User: The target is a MIP18 family-like domain-containing protein from Rhodobacterales: MTAPISFALDDAPLEQVWARLDLVMDPELDEPVTDMGFIEAVSVIRTAPDQNTSTVHVSFRLPTYWCSPNFAFLMAEGIKRQIEVLPWVGQAVVTLQDHMAADEMNAAINAGASFGTVFAELQPDEDLAALREKFDIKAFQRRQEVVIKAMLAMGFLPAEIVKMPRALVETAAFTDPEAARQKIRYLAILDEKHLAPSPRDLAFPTYQGARIDDYAQYMDLLRSVRINMEFSGSLCRGLKRSRYQEADLSGDVPILVDFTAPNLTHACR

The starting design is a 69-residue minibinder: MIKRLIQFLKDMIKLFKKEVKKYDDDDDDDTAKDIKKLLDKLKDLLKKVEKAKNEKEAFKLINYFMINN

Predicted complex (target, then binder):
């Protein structure tokens, strides 16, 4: 007869969980969910002292009640996937707080149903795996544009970009701090997707692993992706401001009350 | 309430009109054009949301817009 063993907080396991959470991005804002302050609580509960029986609980809250349930599902699945990569984790239990889809998502977690099943009922015309791939492609393309533009600013030519080896990008020193940060994230995606495993492989393949064929057309695509993501992020950030104005006034974490704040200035930056 | 969501979309349209003008003034015509194309789509979204029967339908329209743009 054994009850689950809950350990006191251990810096190494929690540090590993937080490090994995840093890899989960808000697809609209292109920022880690940790930096955005979405993660409310993390706890580790061991069910038995062996290799992979621990349960990690993560609760998160999005900035608005109105955020797209598709983005909420993508982030929740990303949180679960990233934590379950840890070899000592048996499962991650993810709880979404204070959102229009929270009841459906949290019920699925508690019942052991897949996110795909719940997502199909809410969005019957869409497949969660296909949606995740769509946003993975956007995240790749967005970061790729930043790194390409940084290489161009260093004096490289389009002909050099399309055949540039990964090693050259790895050693490049960008003076723009944002470009340097995005290079780290871009190289991590290349690793995750196995797109350039060797230092001699192309630094800037298409998402499918092909050489860029028409540079000008490809750069037009990347600009369009950037503009679309910034536009969608502005919608989300505007809703966030309305919610936090309500919280400041009451001191509580309220249900969303008012979208009509007359000054939503420059939310899209 | 759908009325609050409609007002939010109207406020966002106003904000993005200012963004288009800002990039036009900076001679970044390509960015201004790309934003204006999305702004026109946002105006179409507003018209659909104004006809939505309830909040669930309105948010389904908004979520579809964000996924496809």
């Amino acid at each position: 007869m054994t009850a689950p063993i809950s350990f006191a907080l251990d810096d190494a396991p929690l540090e590993q969980v937080w490090a994995r959470l840093d890899l989960v991005m808000d697809p609209e804002l292109d920022e880690p969910v940790t930096d955005m302050g979405f993660i409310e609580a993390v706890s580790v509960i061991r069910t038995a002292p062996d290799q992979n029986t621990s349960t990690v609980h993560v609760s998160f809250r999005l900035p608005t009640y109105w955020c797209s349930p598709n983005f909420a599902f993508l982030m929740a699945e990303g949180i679960k996937r990233q934590i379950e990569v840890l070899p000592w984790v048996g499962q991650a239990v993810v709880t979404l707080q204070d959102h229009m889809a929270a009841d459906e998502m949290n019920a699925a977690i508690n019942a052991g149903a897949s996110f795909g099943t719940v997502f199909a009922e809410l969005q019957p015309d869409e497949d969660l795996a296909a949606l995740r791939e769509k946003f993975d492609i956007k995240a790749f393309q967005r970061r790729q544009e930043v790194v390409i533009k940084a290489m161009l600013a260093m004096g490289f030519l389009p002909a050099e970009i399309v055949k540039m080896p990964r090693a050259l990008v790895e050693t490049a020193a960008f003076t723009d701090p944002e470009a340097a940060r995005q290079k780290i994230r871009y190289l991590a995606i290349l690793d995750e997707k196995h797109l350039a495993p060797s230092p001699r492989d192309l630094a800037f393949p298409t998402y499918q692993g092909a050489r860029i064929d028409d540079y000008a057309q490809y750069m037009d695509l990347l600009r369009s992706v950037r503009i679309n993501m910034e536009f969608s992020g502005s919608l989300c950030r505007g809703l966030k401001r309305s919610r936090y104005q309500e919280a400041d006034l009451s001191g509580d974490v309220p249900i969303l009350v008012d979208f009509t704040a007359p000054n939503l200035t420059h939310a899209c930056r | 309430m759908i009325k609050r969501l409609i007002q939010f979309l109207k406020d966002m349209i106003k904000l993005f009109k200012k963004e288009v003008k800002k990039y036009d003034d900076d001679d970044d015509d390509d960015t201004a054009k790309d934003i204006k194309k999305l702004l026109d789509k946002l105006k179409d979204l507003l018209k659909k949301v104004e006809k939505a029967k309830n909040e669930k339908e309105a948010f389904k329209l908004i979520n579809y817009f964000m996924i496809n743009n």

Where do they meet?

Model: The binder's three helices gather around a largely hydrophobic helical surface formed by target I227, F231, S234, L235 and G238. Binder D34 makes a salt bridge with target R223, while helix 3 also reaches target E28, W66, S68, N70, L131 and K134. All structures and binding effects here are computed rather than measured, and reflect how a structure prediction model judges the interface.

User: What does the binder get from L38P in helix 2 with N63G in helix 3?

Model: The pair is predicted to be harmless but no better, so the starting sequence remains the working design, the best so far on which each step builds. Proline keeps leucine's contact with target F231 but lets go of I227 and N228, and glycine loses the hydrogen bond to target S68. Binder I35 picks up target I227, which may compensate.

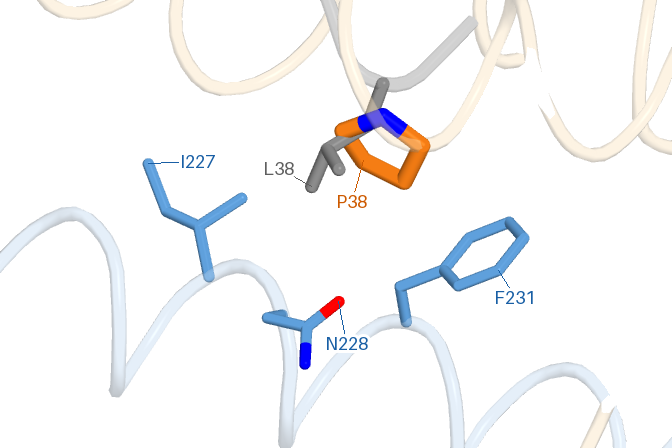
L38P beside target I227, N228 and F231, with the old side chain gray, the new one orange and target residues blue. These views use one predicted model apiece and draw its polar contacts as dashes; the description keeps to bonds found in a majority of the models.

User: How about R4A and F16I in helix 1?

Model: They are predicted to be neutral and are not kept. Position 4 has no lasting hold on the target either way, and isoleucine meets target F231 as phenylalanine does, suggesting that this contact doesn't require a ring. Binder I35 gains target I227, while binder I67 loses target L131.

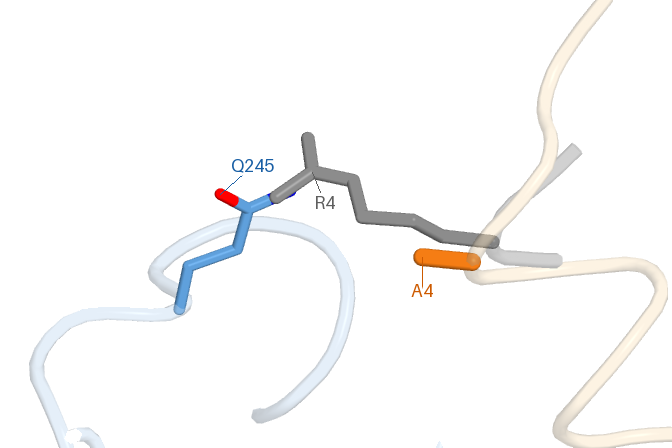
R4A near target Q245, with the old binder laid onto the new pose.

User: And L42W in helix 2?

Model: The prediction is no real change, so leucine stays. The bulkier tryptophan lies against target L235 instead of F231, and the binder shifts. Binder D11 and M12 reach target P254 and binder L15 meets target F231, but binder F65 leaves target F231 and L235. Gains and losses appear to cancel.

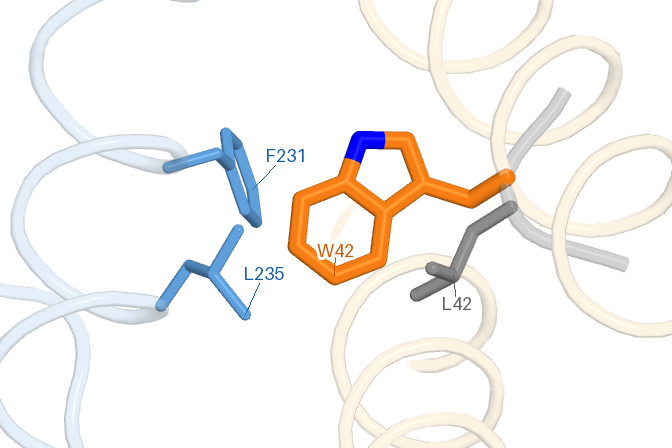
L42W with target F231 and L235.

User: What does N68T do at the end of helix 3?

Model: It is predicted to be harmless, without earning a place. Both small polar side chains only graze target K134. Elsewhere, binder D34 adds a hydrogen bond to target S224, and binder I67 slips off target L131.

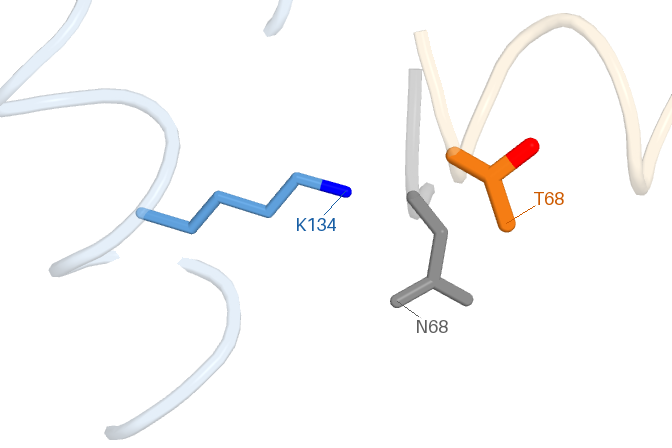
N68T beside target K134.

User: What if helix 1 takes R4Q and E19K?

Model: Predicted binding is about the same, and neither is retained. One substitution removes a charge and the other reverses one, but neither position engages the target consistently, before or after. Binder I67 again loses target L131.

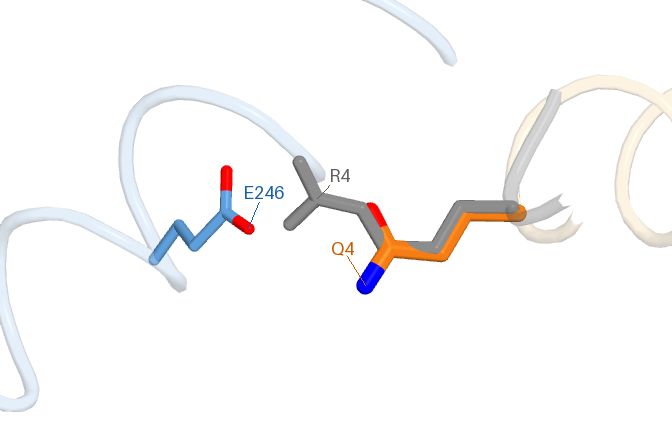
R4Q near target E246, with the old binder superimposed on the new pose.

User: And R4L with L15W in the same helix?

Model: This step is predicted to be neutral, leaving the working design as it is. Position 4 stays out of the interface. Tryptophan reaches target D258 and F259 where leucine has no regular partner, yet that added surface brings no evident benefit.

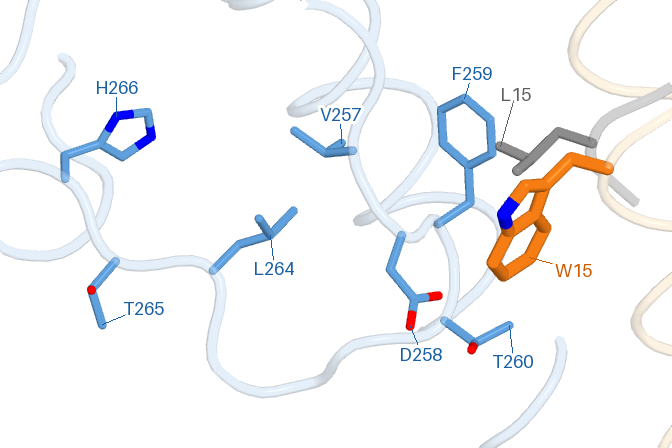
L15W with target residues including V257, D258, F259 and T260.

User: How does L15F fare alone?

Model: It too is predicted to be harmless and is set aside. The ring finds target F259 and T260, and binder M12 also meets target F259. Both aromatic replacements suggest that reaching this stretch near the target's C-terminus adds little.

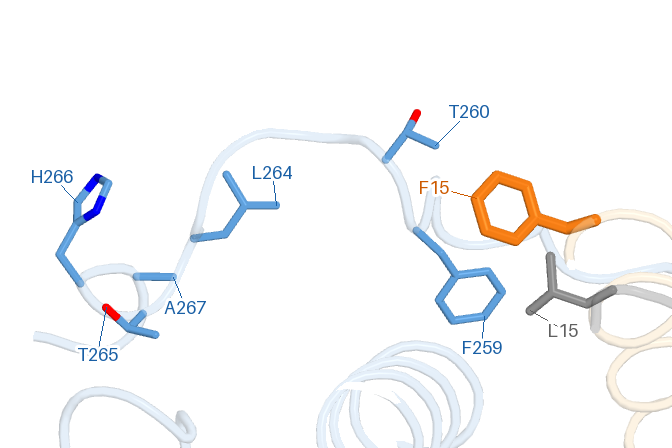
L15F with target residues including F259, T260 and L264.

User: What about L39F in helix 2?

Model: No appreciable effect is predicted, so L39 remains. Neither side chain settles against the target, and a larger hydrophobic group presumably offers little without a surface to cover.

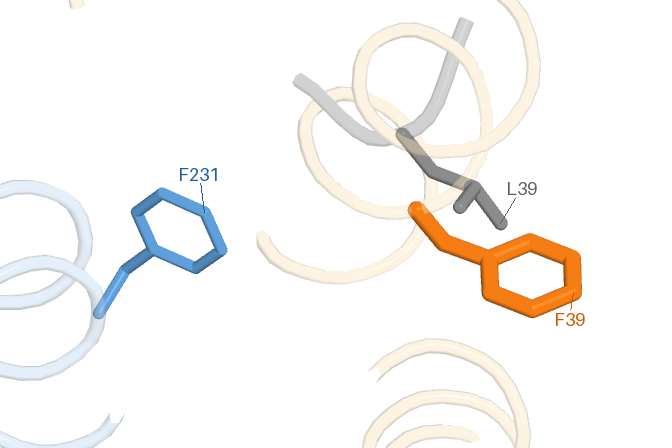
L39F near target F231.

User: What happens with F8H and D11E in helix 1?

Model: Together they are predicted to be harmless, but are not carried forward. Binder F8 rests against target L235 and G238. Histidine keeps G238, loses L235 and hydrogen-bonds to the backbone of target S234, perhaps an even trade of hydrophobic for polar contact. Position 11 remains acidic and unengaged.

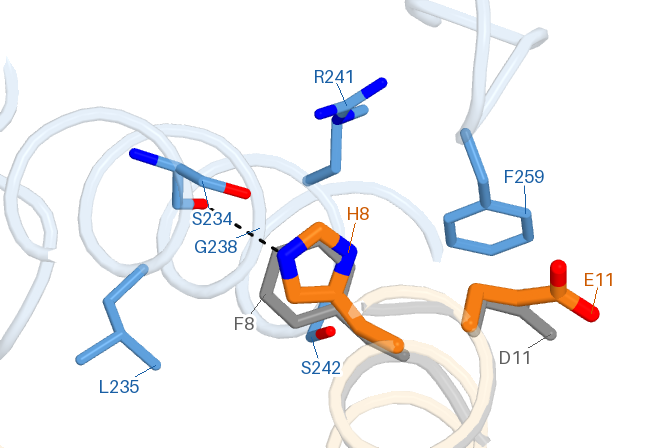
F8H and D11E with target residues including S234, L235 and G238, the old binder overlaid on the new pose.

User: And L38V in helix 2?

Model: This substitution is predicted to be helpful and enters the working design. The shorter valine holds target F231 while releasing I227 and N228. Binder I35 takes over target I227, and binder F65 loses target L235.

A smaller side chain may let helix 2 sit better. However, proline makes a similar exchange without a gain, so contacts alone don't explain the result. Proline's poor fit in helices, or the accompanying N63G, could account for the difference.

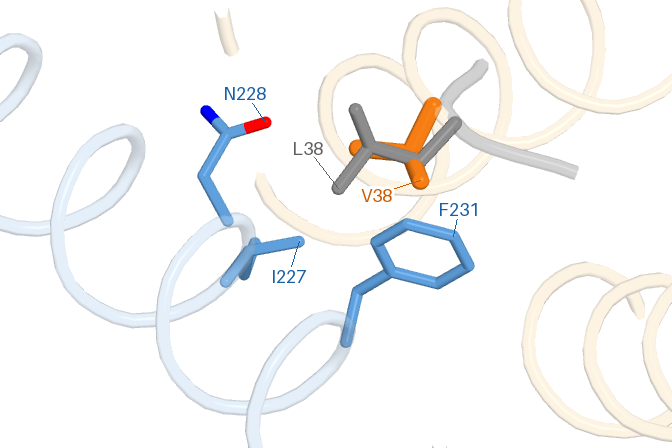
L38V beside target I227, N228 and F231.

User: What does N69L do at the binder's tip?

Model: It is predicted to be helpful, and joins V38. In the working design, N69 makes a backbone hydrogen bond with target K138. With leucine, that bond goes to target N228, which the residue also nestles against. Binder N68 gains a hydrogen bond to target K134, while binder K56 loses target W66. The nonpolar side chain may seat the chain's end more snugly.

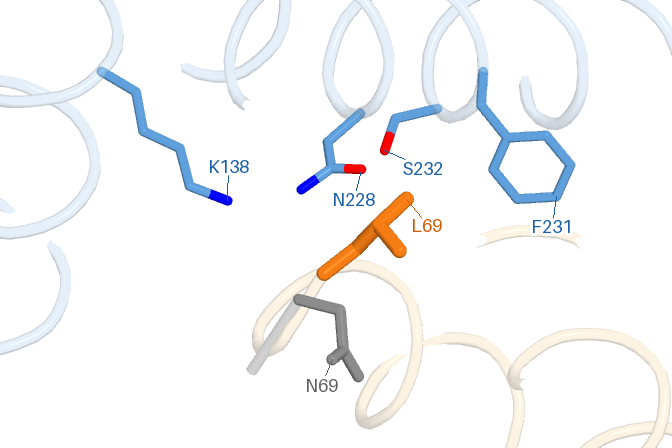
N69L among target K138, N228, F231 and S232.

User: How about E19K in helix 1 with I35V in helix 2?

Model: The predicted effect is neutral, so neither is adopted. Binder E19 by now touches target F259, and lysine gives that up, while valine preserves isoleucine's hydrophobic contact with target I227. Binder N63 gains a hydrogen bond to the backbone of target S68, but binder N68 loses its bond to target K134 and binder F8 leaves target P254.

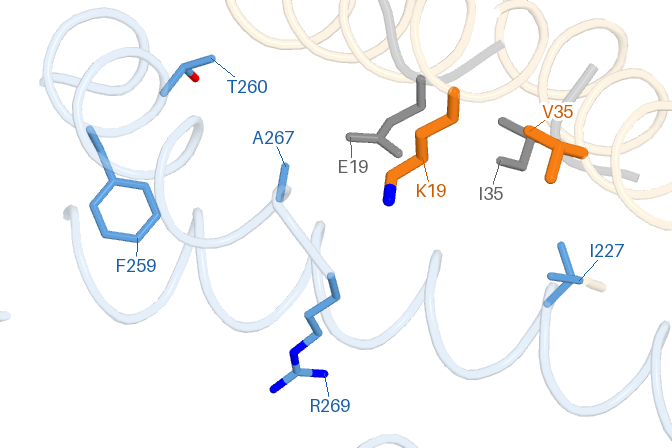
I35V and E19K with target residues including I227, F259 and T260.

User: What comes of F59L and M66F in helix 3?

Model: The combination is predicted to be harmful and is dropped. Position 59 keeps target W66 but exchanges L239 for M100, and phenylalanine at 66 meets target S232 and L235, just as methionine does. Binder I67 gains target Q123, and the bond from binder N68 to target K134 disappears. Losing a ring at 59 or crowding one in at 66 could be responsible, but this step cannot separate them.

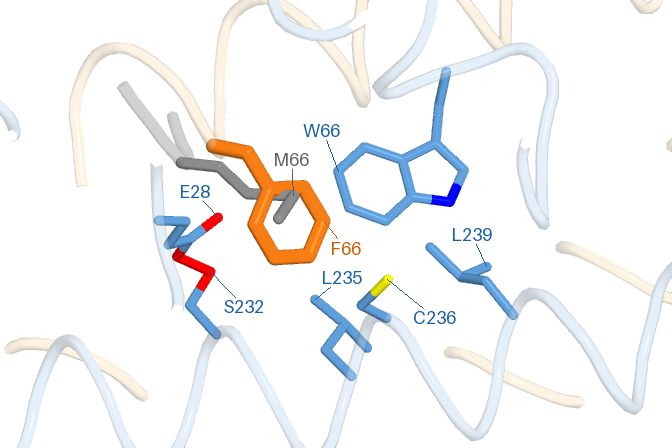
M66F with target residues including E28, S232 and L235.

User: And M12F in helix 1 with D30G in helix 2?

Model: These are predicted to be helpful, and both go forward. Phenylalanine keeps methionine's contacts with target S234 and L235 and adds the aromatic F231. Binder D30 leans on target R223 but lies near the similarly negative target D220. Glycine removes that charge and only brushes R223. Broader hydrophobic coverage, less repulsion or both may explain the gain, which comes despite binder N68 losing its bond to target K134.

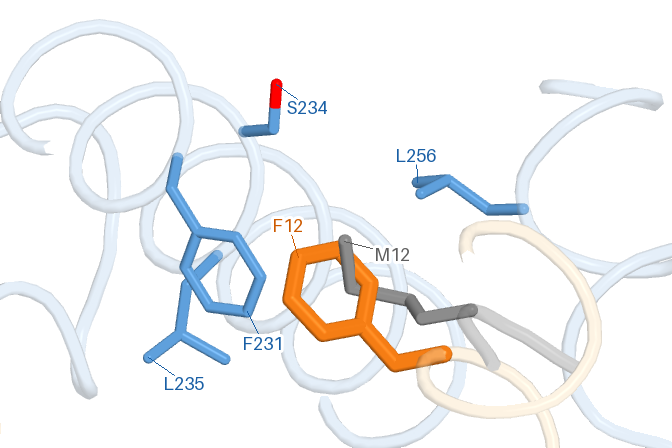
M12F beside target F231, S234, L235 and L256.

User: What about F16Y in helix 1 with M66K in helix 3?

Model: The step is predicted to be helpful, so the working design takes both. Tyrosine maintains the ring contact with target F231. Methionine at 66 touches target S232 and L235, whereas lysine runs along target L235, F71 and E28 and forms a salt bridge with E28. Binder I67 also gains target F71.

Lysine plausibly suits this spot because its hydrocarbon stem covers nonpolar surface while its charged tip reaches an acid. Still, neither substitution appears alone, so the credit can't be assigned.

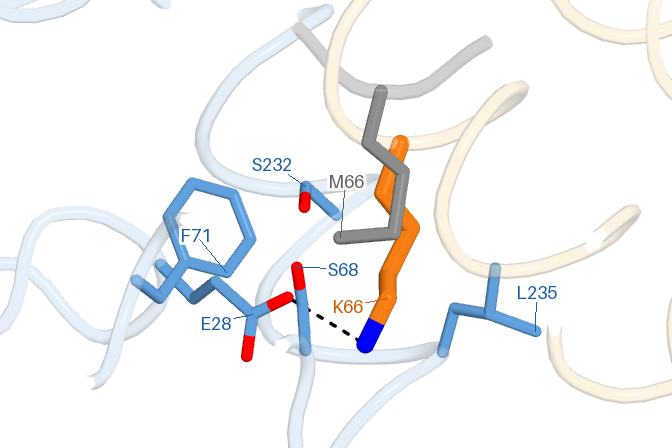
M66K among target E28, S68, F71, S232 and L235.

User: What does M1G do at the binder's N-terminus?

Model: It is predicted to be harmless, with no gain, and M1 stays. This loop position forms no persistent contact with the target as either residue.

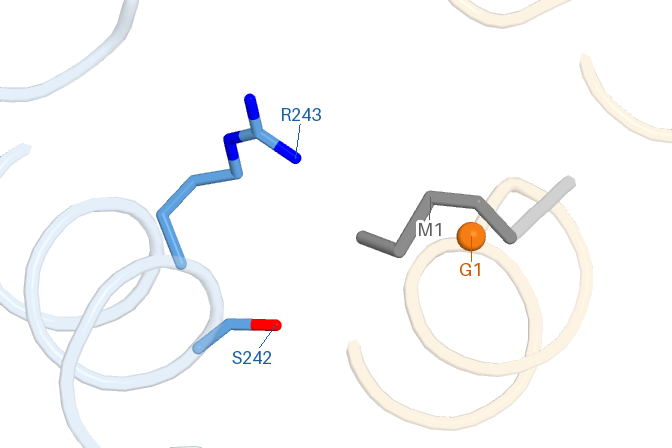
M1G near target S242 and R243.

User: And K36Q in helix 2?

Model: Predicted binding hardly changes, so K36 is retained. Neither the charged lysine nor the neutral glutamine engages the target. Binder I67 loses target L131, again at no apparent cost.

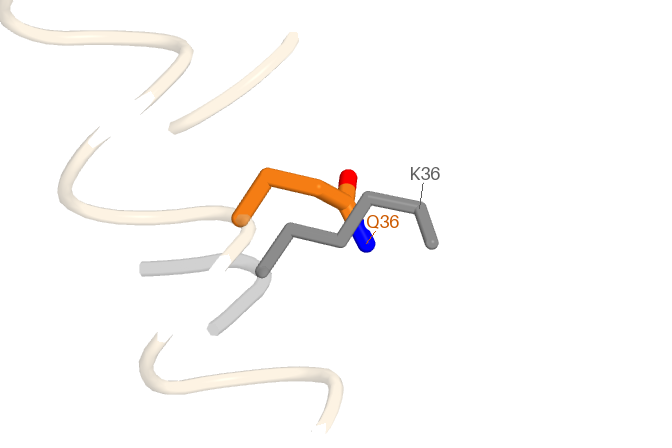
K36Q, with no target residue close enough to draw.

User: How do L5M and E19A fare in helix 1?

Model: They are predicted to be harmful and are left out. Position 5 only skims target L239 either way, and alanine touches target F259 where E19 now has no stable partner. Farther off, binder K66 no longer fits closely against target E28. That loss might matter, but the local contacts don't explain the decline, and neither substitution can be blamed alone.

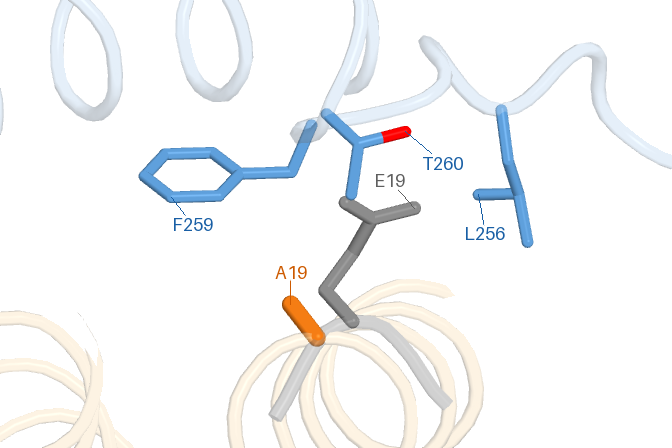
E19A near target L256, F259 and T260.

User: Which design comes out best overall?

Model: It is the one carrying M12F, F16Y, D30G, L38V, M66K and N69L: MIKRLIQFLKDFIKLYKKEVKKYDDDDDDGTAKDIKKVLDKLKDLLKKVEKAKNEKEAFKLINYFKINL

It is predicted to be far better than the starting design, and its interface is modelled with confidence.

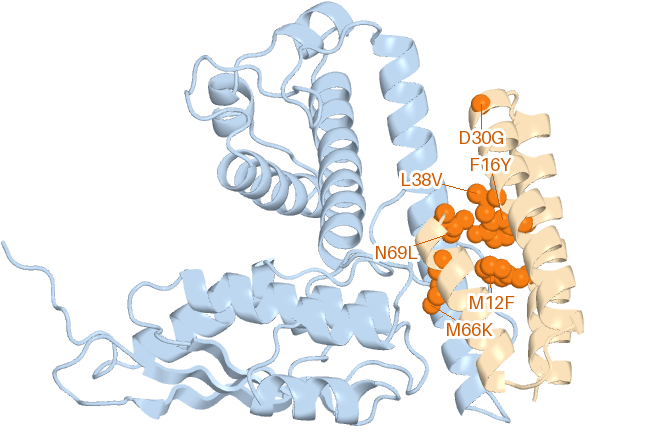
The whole final complex, with the target pale blue, the binder pale orange and side chains that differ from the start as orange spheres.

User: What does this target want from a binder?

Model: The predictions favor a hydrophobic cluster around target F231 and L235, supplied by aromatic binder residues F8, F12, Y16 and F65 and aliphatic V38, L42 and L69. Size matters by position: valine does better than leucine at 38, while tryptophan at 42 shifts the binder for no gain. Alongside, binder I35 covers target I227 and the acidic binder D34 pairs with target R223.

On helix 3, the favored design sets aromatic F59 against target W66 and L239, and the long, positive K66 against target E28. Hydrophobic binder I67 lies among target N70, F71, L131 and F135, and backbone hydrogen bonds link binder I67 and L69 to target K134 and K138, respectively.

The predictions disfavor F59L with M66F, and L5M with E19A. They also hint that an acid near target D220 is best avoided, though that change is never isolated. Reaching for target F259, or altering only positions away from the interface, brings no predicted gain in binding.